# Designing a minibinder against ribonuclease III

The surface covered by this binder is largely helical, with nonpolar side chains among polar ones and loops at its edges. It belongs to ribonuclease III from Euryarchaeota, and the sequence may represent one domain of the enzyme.

Target: MEESRKKQLLNILSGPYFRIETTTEEALALYNTALMHSSLANEMKQRGIKRDDYERLEFFGNYLLEFIVAKHLYSTTYLPQGDMSTRLKVTENYNLADIVMKYALGLDDAVLLSKGTPLTDSIIADTFEAFIGAIYHNASPEKSEK

The 66-residue minibinder meets this surface with three strands, their loops and a helix.

Starting design: MSDDDDDDSITKIVLKNPDGDEMRIFFVRYKGKLYNFLTFDDEEEEFREYLSNYPEELAEKVLSLQ

Predicted structure:
Amino acid sequence: MEESRKKQLLNILSGPYFRIETTTEEALALYNTALMHSSLANEMKQRGIKRDDYERLEFFGNYLLEFIVAKHLYSTTYLPQGDMSTRLKVTENYNLADIVMKYALGLDDAVLLSKGTPLTDSIIADTFEAFIGAIYHNASPEKSEK
Amino acid sequence: MSDDDDDDSITKIVLKNPDGDEMRIFFVRYKGKLYNFLTFDDEEEEFREYLSNYPEELAEKVLSLQ
Repeated sequence: MEESRKKQLLNILSGPYFRIETTTEEALALYNTALMHSSLANEMKQRGIKRDDYERLEFFGNYLLEFIVAKHLYSTTYLPQGDMSTRLKVTENYNLADIVMKYALGLDDAVLLSKGTPLTDSIIADTFEAFIGAIYHNASPEKSEK
Repeated sequence: MSDDDDDDSITKIVLKNPDGDEMRIFFVRYKGKLYNFLTFDDEEEEFREYLSNYPEELAEKVLSLQ
């Protein structure tokens, strides 16, 4: 990973919102994967360079956010299922993309896309979920061992 | 297993909803386990009560960063 890219990732991580100041090369590689759109990963694959895209991390991060919100609603309220389902809308793509842009988290500027691929709200939201998944994985006891 | 003090950590993720409420997510490594918590600005009393079901030292770490 190039030094300019490492500096960009460290700046995002150490910001006032994520507050992560220490990371390994392995952890940085996972954060970089969380920002890899399939358009660029596929382009690199056509050139014989294998790179994972963010889709597996996105799946994990989406479930993680929904679980955290659902756990909160169950543990702290007596709302019926329908009202809890309505509250889960805080994890919808439009809201996540808005948060990334409004609070200048830097993820939108850091997404790795093929040259012809427009940055959309859906891509911004997907990479946010993937990035949260990467943060959680890197904080995990199994991962931080050794 | 690692020593408790060596492995403990806390990560705070602060996000605002479109409605203006601040959503706070905590990833807390405490005594070899990873916990996650979420709260909103207007739920401080509820959050304190919820955390009372957890070890006092863990709850104090989270509340110090809310």

All structures here are computed, as is every verdict on whether binding rises, falls or holds; nothing is measured. Each variant is built on the running best, initially the starting design, and mutated positions always belong to the binder.

## 1. Positions 27 and 29

With F to E at position 27 and R to Y at position 29, the variant is predicted to underperform the running best. It has no reliable bound model. On strand 2, F27 rests against target I68, I132, I135 and Y136, while R29 contacts target P141 and hydrogen-bonds to S144. Burying a carboxylate in that nonpolar cluster is probably costly, although either mutation could contribute.

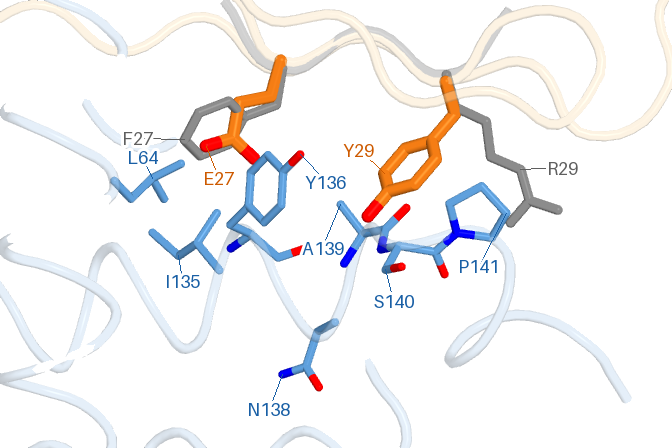
F to E at position 27 and R to Y at position 29, overlaid on the earlier pose near target I135, Y136 and P141, with old side chains gray, new ones orange and target residues blue. In every panel, a dashed line is a polar contact in that particular model; the text counts only contacts that most of the models share.

## 2. Positions 25 and 36

Changing I to S at position 25 and N to S at position 36 is predicted to disfavor binding, and the binder's placement becomes uncertain. Both original residues, on strands 2 and 3, touch target I68, and N36 also hydrogen-bonds to target K71. Two small serines would plausibly leave I68 poorly covered.

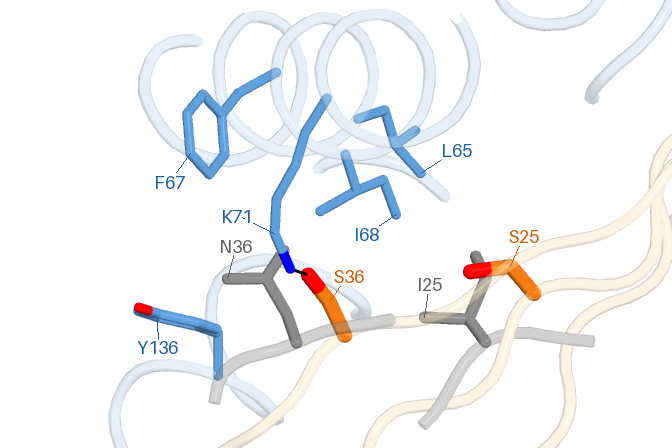
I to S at position 25 and N to S at position 36, near target I68 and K71.

## 3. Positions 29 and 36

For R to M at position 29 and N to K at position 36, predicted binding goes down. No dependable complex emerges. Methionine cannot reproduce the arginine's hydrogen bond to target S144, and lysine brings positive charge near target K71, but their effects cannot be separated.

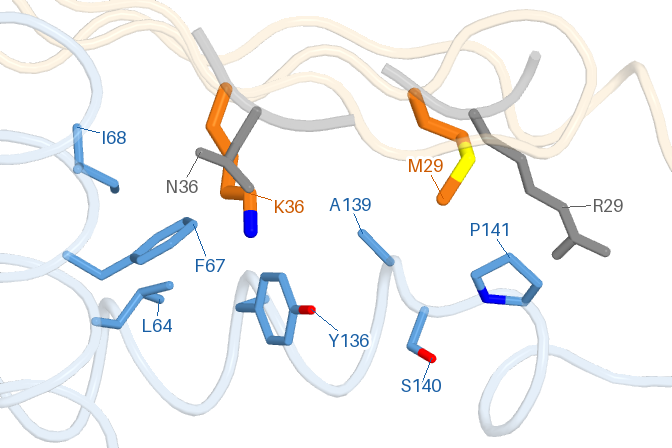
R to M at position 29 and N to K at position 36, near target I68, Y136 and P141.

## 4. Positions 16 and 37

The pair K to A at position 16 and F to A at position 37 roughly matches the running best in predicted binding. K16, on strand 1, only grazes target I99 and Y103, whereas A16 forms a backbone hydrogen bond to target N95. Neither residue at position 37 holds a steady contact. Binder N36 loses its packing on target I68 and one bond to K71, so those contacts appear dispensable here.

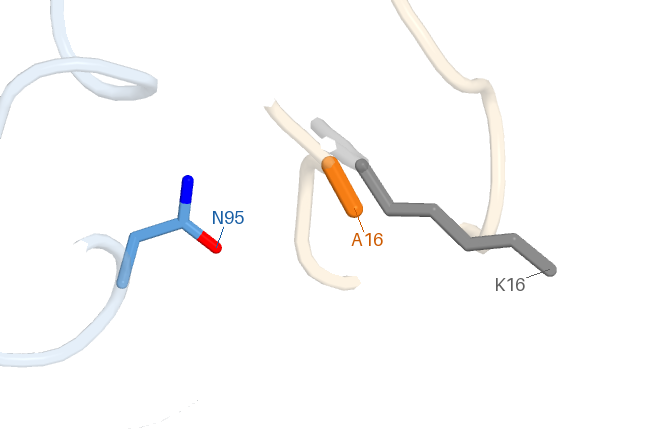
K to A at position 16 beside target N95, with the old binder overlaid on the new pose.

## 5. Positions 17 and 38

Introducing N to Q at position 17 and L to I at position 38 disfavors predicted binding, leaving no trustworthy pose. N17 lies against target V90. L38, on strand 3, contacts target I68, V69 and H72, with a backbone hydrogen bond to H72. Isoleucine branches nearer the backbone and may crowd this spot, though the longer glutamine could also be responsible.

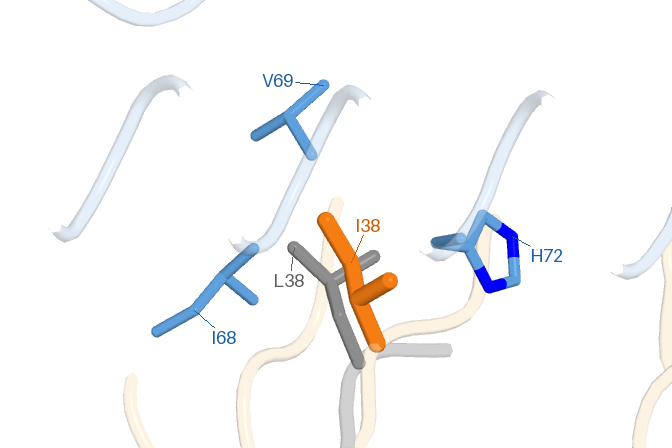
L to I at position 38, near target I68, V69 and H72.

## 6. Positions 12 and 34

With K to L at position 12 and L to R at position 34, computed binding falls. The model settles on no clear arrangement. K12 merely brushes target residues 17 to 19, but L34 nestles against target Y136, A139, S140 and P141. A long, charged arginine in that snug site is the likelier cause.

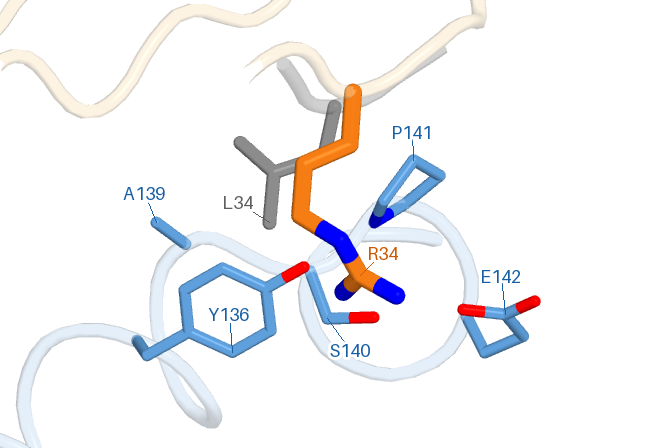
L to R at position 34, overlaid on the earlier pose near target Y136, A139, S140 and P141.

## 7. Positions 12 and 16

The variant carrying K to R at position 12 and K to Q at position 16 is predicted to perform about as well as the running best. Arginine stays peripheral, skimming target Y17 and F18. Glutamine gains a hydrogen bond to target K102, but a bond that competes with water may be worth little.

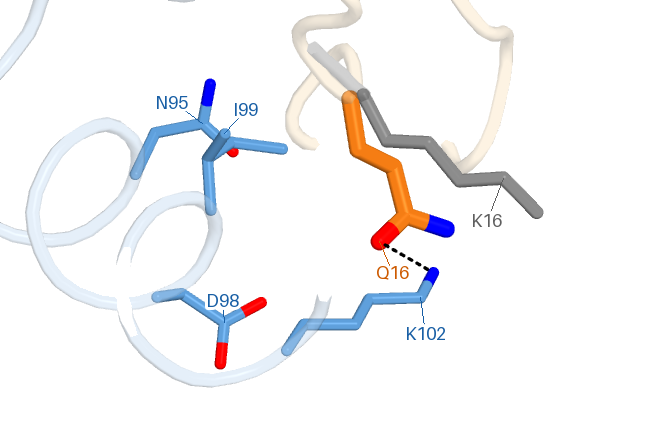
K to Q at position 16 near target N95, I99 and K102, with the old binder overlaid on the new pose.

## 8. Positions 27 and 34

Together, F to M at position 27 and L to Y at position 34 are expected to disfavor binding. The binder cannot be placed with confidence. Both original side chains touch target Y136, and methionine lacks the ring of F27 while tyrosine is bulkier than L34. Both replacements can pack on nonpolar surfaces, so shape probably matters here too.

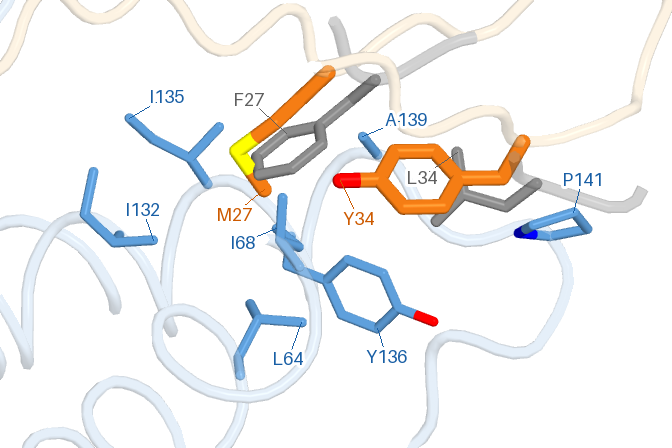
F to M at position 27 and L to Y at position 34, near target I132, I135, Y136 and A139.

## 9. Positions 15 and 43

After L to Q at position 15 and E to Y at position 43, predicted binding drops, with no convincing bound structure. L15, on strand 1, sits against target I99 and F128, a poor environment for a polar amide. The loop residue E43 hydrogen-bonds to target H72, so its replacement is a second possible cause.

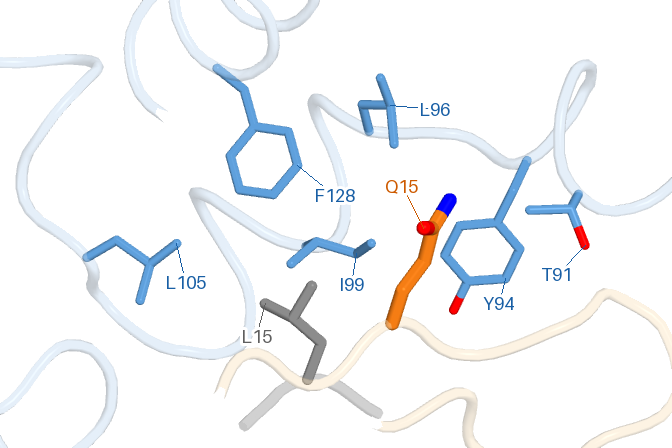
L to Q at position 15, near target L96, I99 and F128.

## 10. Positions 15 and 29

Combining L to I at position 15 with R to Q at position 29 leaves the variant about level with the running best in the prediction. Isoleucine preserves the packing on target I99 and F128. Glutamine gives up the arginine's contacts with target P141 and S144 and only grazes A139. R29 thus looks replaceable, which shifts suspicion toward the accompanying mutations in variants 1 and 3.

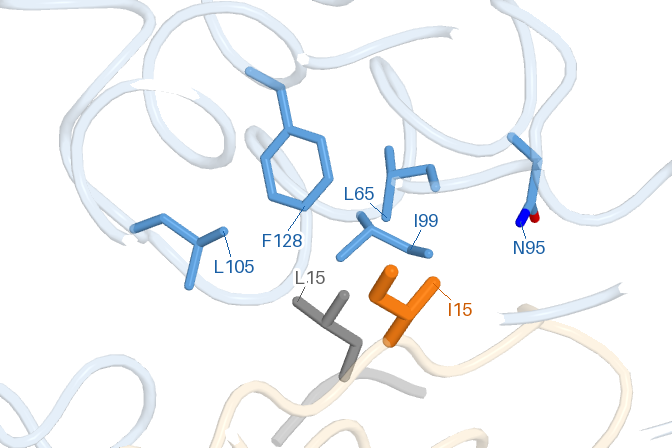
L to I at position 15, near target I99 and F128.

## 11. Positions 18 and 36

Changing P to E at position 18 and N to A at position 36 disfavors binding in the model, which yields no reliable pose. P18 stiffens a loop and leans on target Y94. Glutamate is more flexible, while alanine removes the amide that N36 offers target K71.

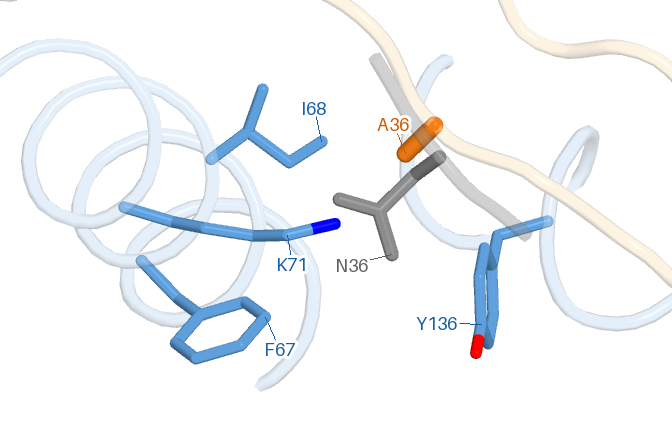
N to A at position 36, near target I68 and K71.

## 12. Positions 12 and 18

For K to G at position 12 and P to E at position 18, predicted binding stays about the same. G12 forms a backbone-to-backbone hydrogen bond with target Y17, and E18 still packs on target Y94. Unless glycine is compensating, glutamate is tolerated, pointing to position 36 as the source of the loss in variant 11.

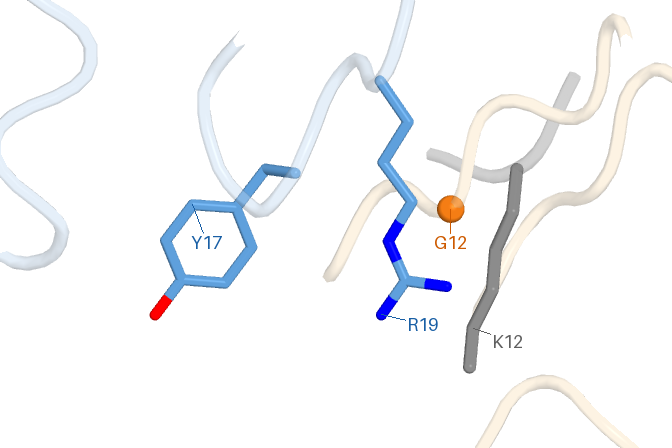
K to G at position 12, near target Y17 and R19.

## 13. Positions 33 and 39

With K to W at position 33 and T to E at position 39, the variant is predicted to roughly match the running best. Before and after, these strand 3 residues only skim target P141 and H72, respectively. Added bulk or charge seems to matter little so far out on the margin.

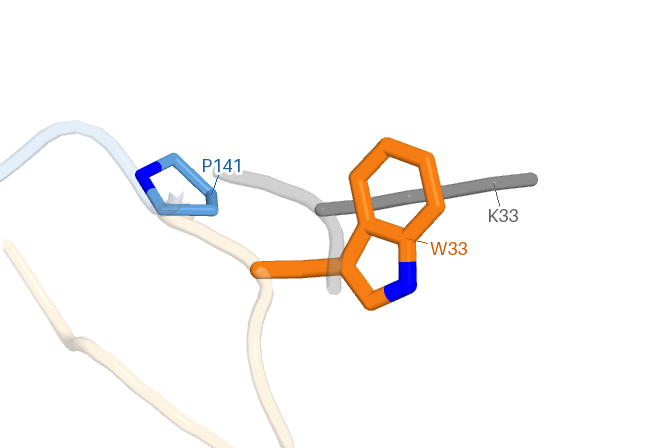
K to W at position 33, near target P141.

## 14. Positions 15 and 40

Introducing L to Y at position 15 and F to L at position 40 is predicted to work against binding, and the pose is unresolved. Tyrosine may be too large or polar for the site at target I99 and F128, which accepts leucine and isoleucine. Leucine at position 40 also removes the ring lying against target H72.

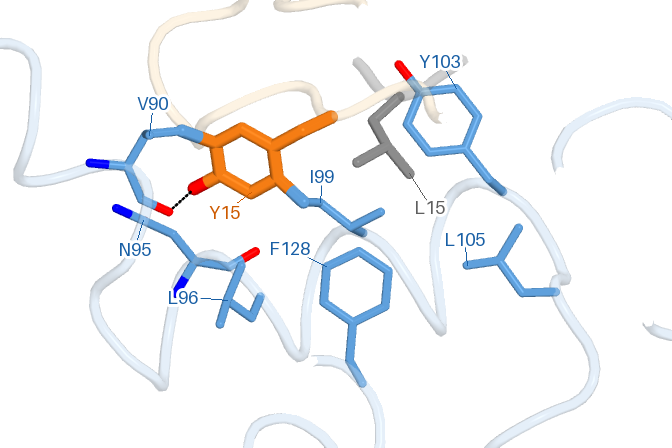
L to Y at position 15, near target V90, L96, I99 and F128.

## 15. Positions 32 and 38

With G to Y at position 32 and L to A at position 38, predicted binding goes up sharply. Loop position 32 hardly reaches target P141 with either residue. A38 keeps the packing and backbone bond at target H72 but releases I68 and V69.

Elsewhere, binder D21 gains a salt bridge with target R87, binder I10 gains a backbone bond to target R19, and binder L15 trades target I99 for V90. A smaller residue at position 38 may let the sheet settle differently, though neither mutation is tested alone. Both are carried forward in the new running best.

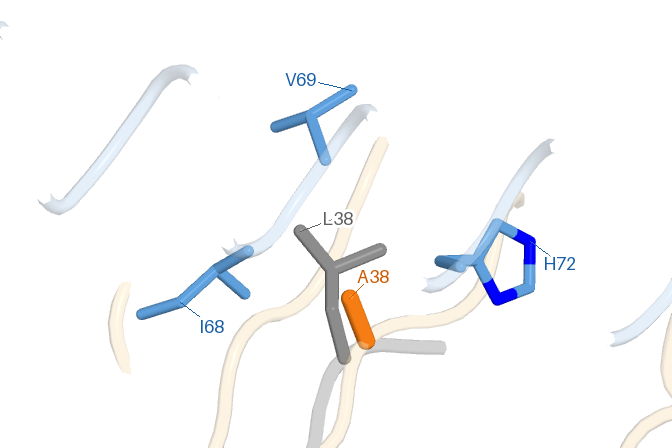
L to A at position 38, near target I68, V69 and H72.

## 16. Positions 33 and 36

The pair K to F at position 33 and N to K at position 36 is predicted to underperform the running best by a wide margin. Position 33 remains marginal. K36 packs on target I68 and Y136 but loses both hydrogen bonds to K71, and binder I10 loses its bond to target R19. Every variant replacing N36 fares worse, always with a second mutation, which suggests that asparagine's size and polarity suit this site.

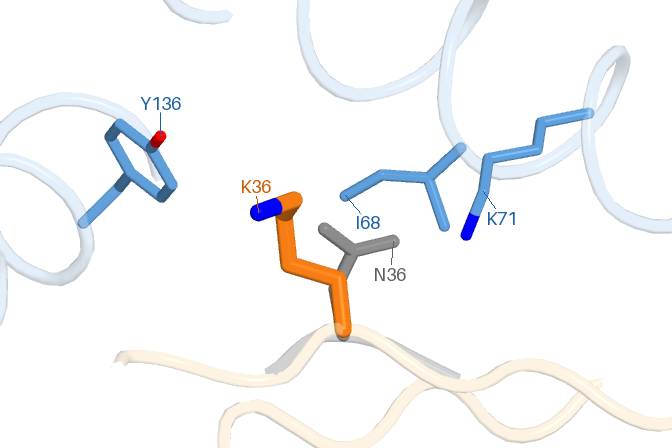
N to K at position 36, near target I68, K71 and Y136.

## 17. Positions 11 and 50

Changing T to S at position 11 and Y to V at position 50 strongly disfavors predicted binding. In the running best, T11 packs on target F18 and hydrogen-bonds to its backbone, while Y50, on the binder's helix, rests on target T76. Both smaller replacements barely reach their partners. Strand 1 rearranges its backbone bonds, and the new ones apparently cannot offset the lost contacts.

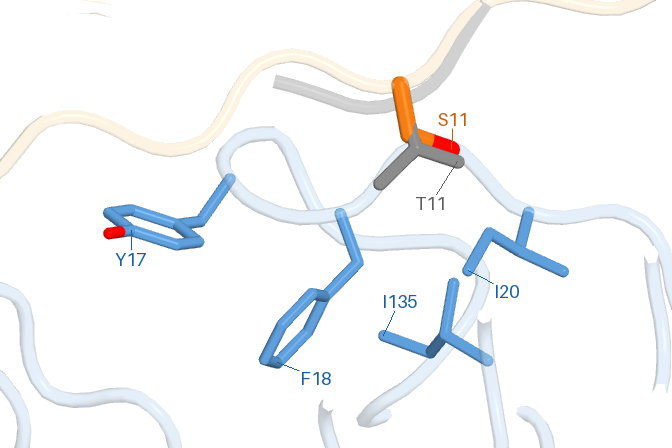
T to S at position 11, near target Y17, F18 and I20.

## 18. Positions 16 and 43

For K to E at position 16 and E to Y at position 43, predicted binding rises. K16 sits near the like charge of target K102. E16 instead forms a salt bridge with it, a hydrogen bond to target Y103 and a backbone bond to N95. Since alanine and glutamine bring no clear gain, the negative charge may be what helps.

Y43 exchanges the glutamate's bonds with target H72 and R87 for packing on T77 and L79, while binder T11 loses its hold on target F18. The two mutations share the credit and are both carried forward in the new running best. The tolerance of Y43 here also implicates Q15 in variant 9.

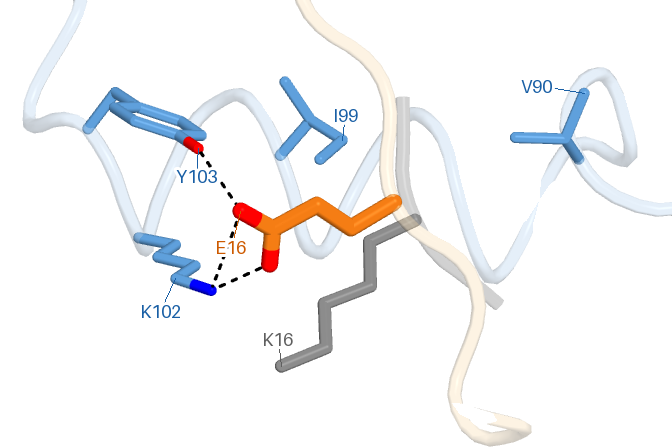
K to E at position 16, near target I99, K102 and Y103.

## 19. Positions 23 and 40

With M to L at position 23 and F to K at position 40, the variant is predicted to fall far below the running best. Leucine retains methionine's contact with target V69. F40 by now packs on target L73 and R87, and lysine loses that packing while placing positive charge beside the arginine, the more likely source of the loss.

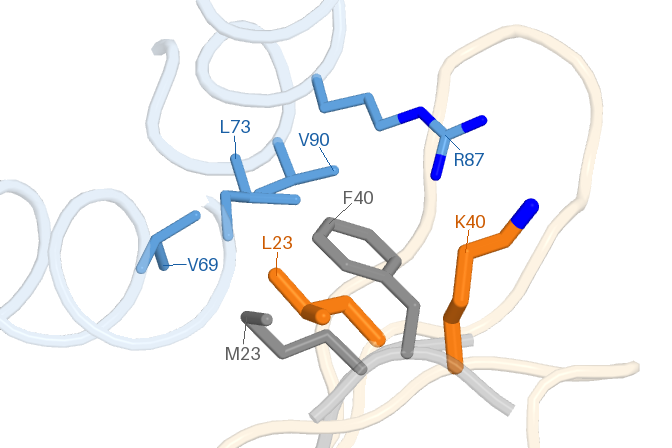
M to L at position 23 and F to K at position 40, near target V69, L73 and R87.

## What this target wants from a binder

The best design overall is variant 18, predicted to bind far better than the start, with a confidently modelled interface. It carries K to E at position 16, G to Y at position 32, L to A at position 38 and E to Y at position 43.

Final design: MSDDDDDDSITKIVLENPDGDEMRIFFVRYKYKLYNFATFDDYEEEFREYLSNYPEELAEKVLSLQ

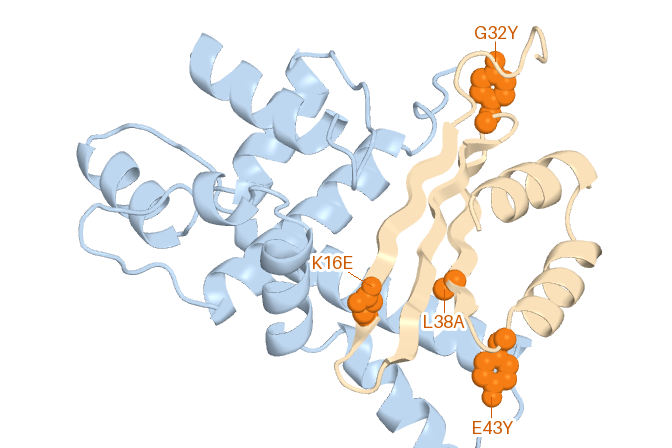
The whole final complex, with the target pale blue, the binder pale orange and side chains that differ from the start as orange spheres.

The predictions favor well-fitted nonpolar side chains across the binder's sheet: leucine or isoleucine at position 15 against target I99 and F128, I25 and F27 over target I68 and its neighbors, L34 beside target Y136, and F40 against target L73 and R87. They also favor asparagine at position 36 by target K71, small A38 by target H72, acidic E16 opposite target K102, and tyrosines at positions 43 and 50 along target residues 75 to 79. Binder positions 12, 18, 29, 33, 37 and 39 appear more forgiving.

The predictions argue against charged or polar groups in the nonpolar sites, extra bulk at positions 15 and 34, and positive charge facing target K71, R87 or K102. Because every variant changes two residues, each preference for a single position remains an inference.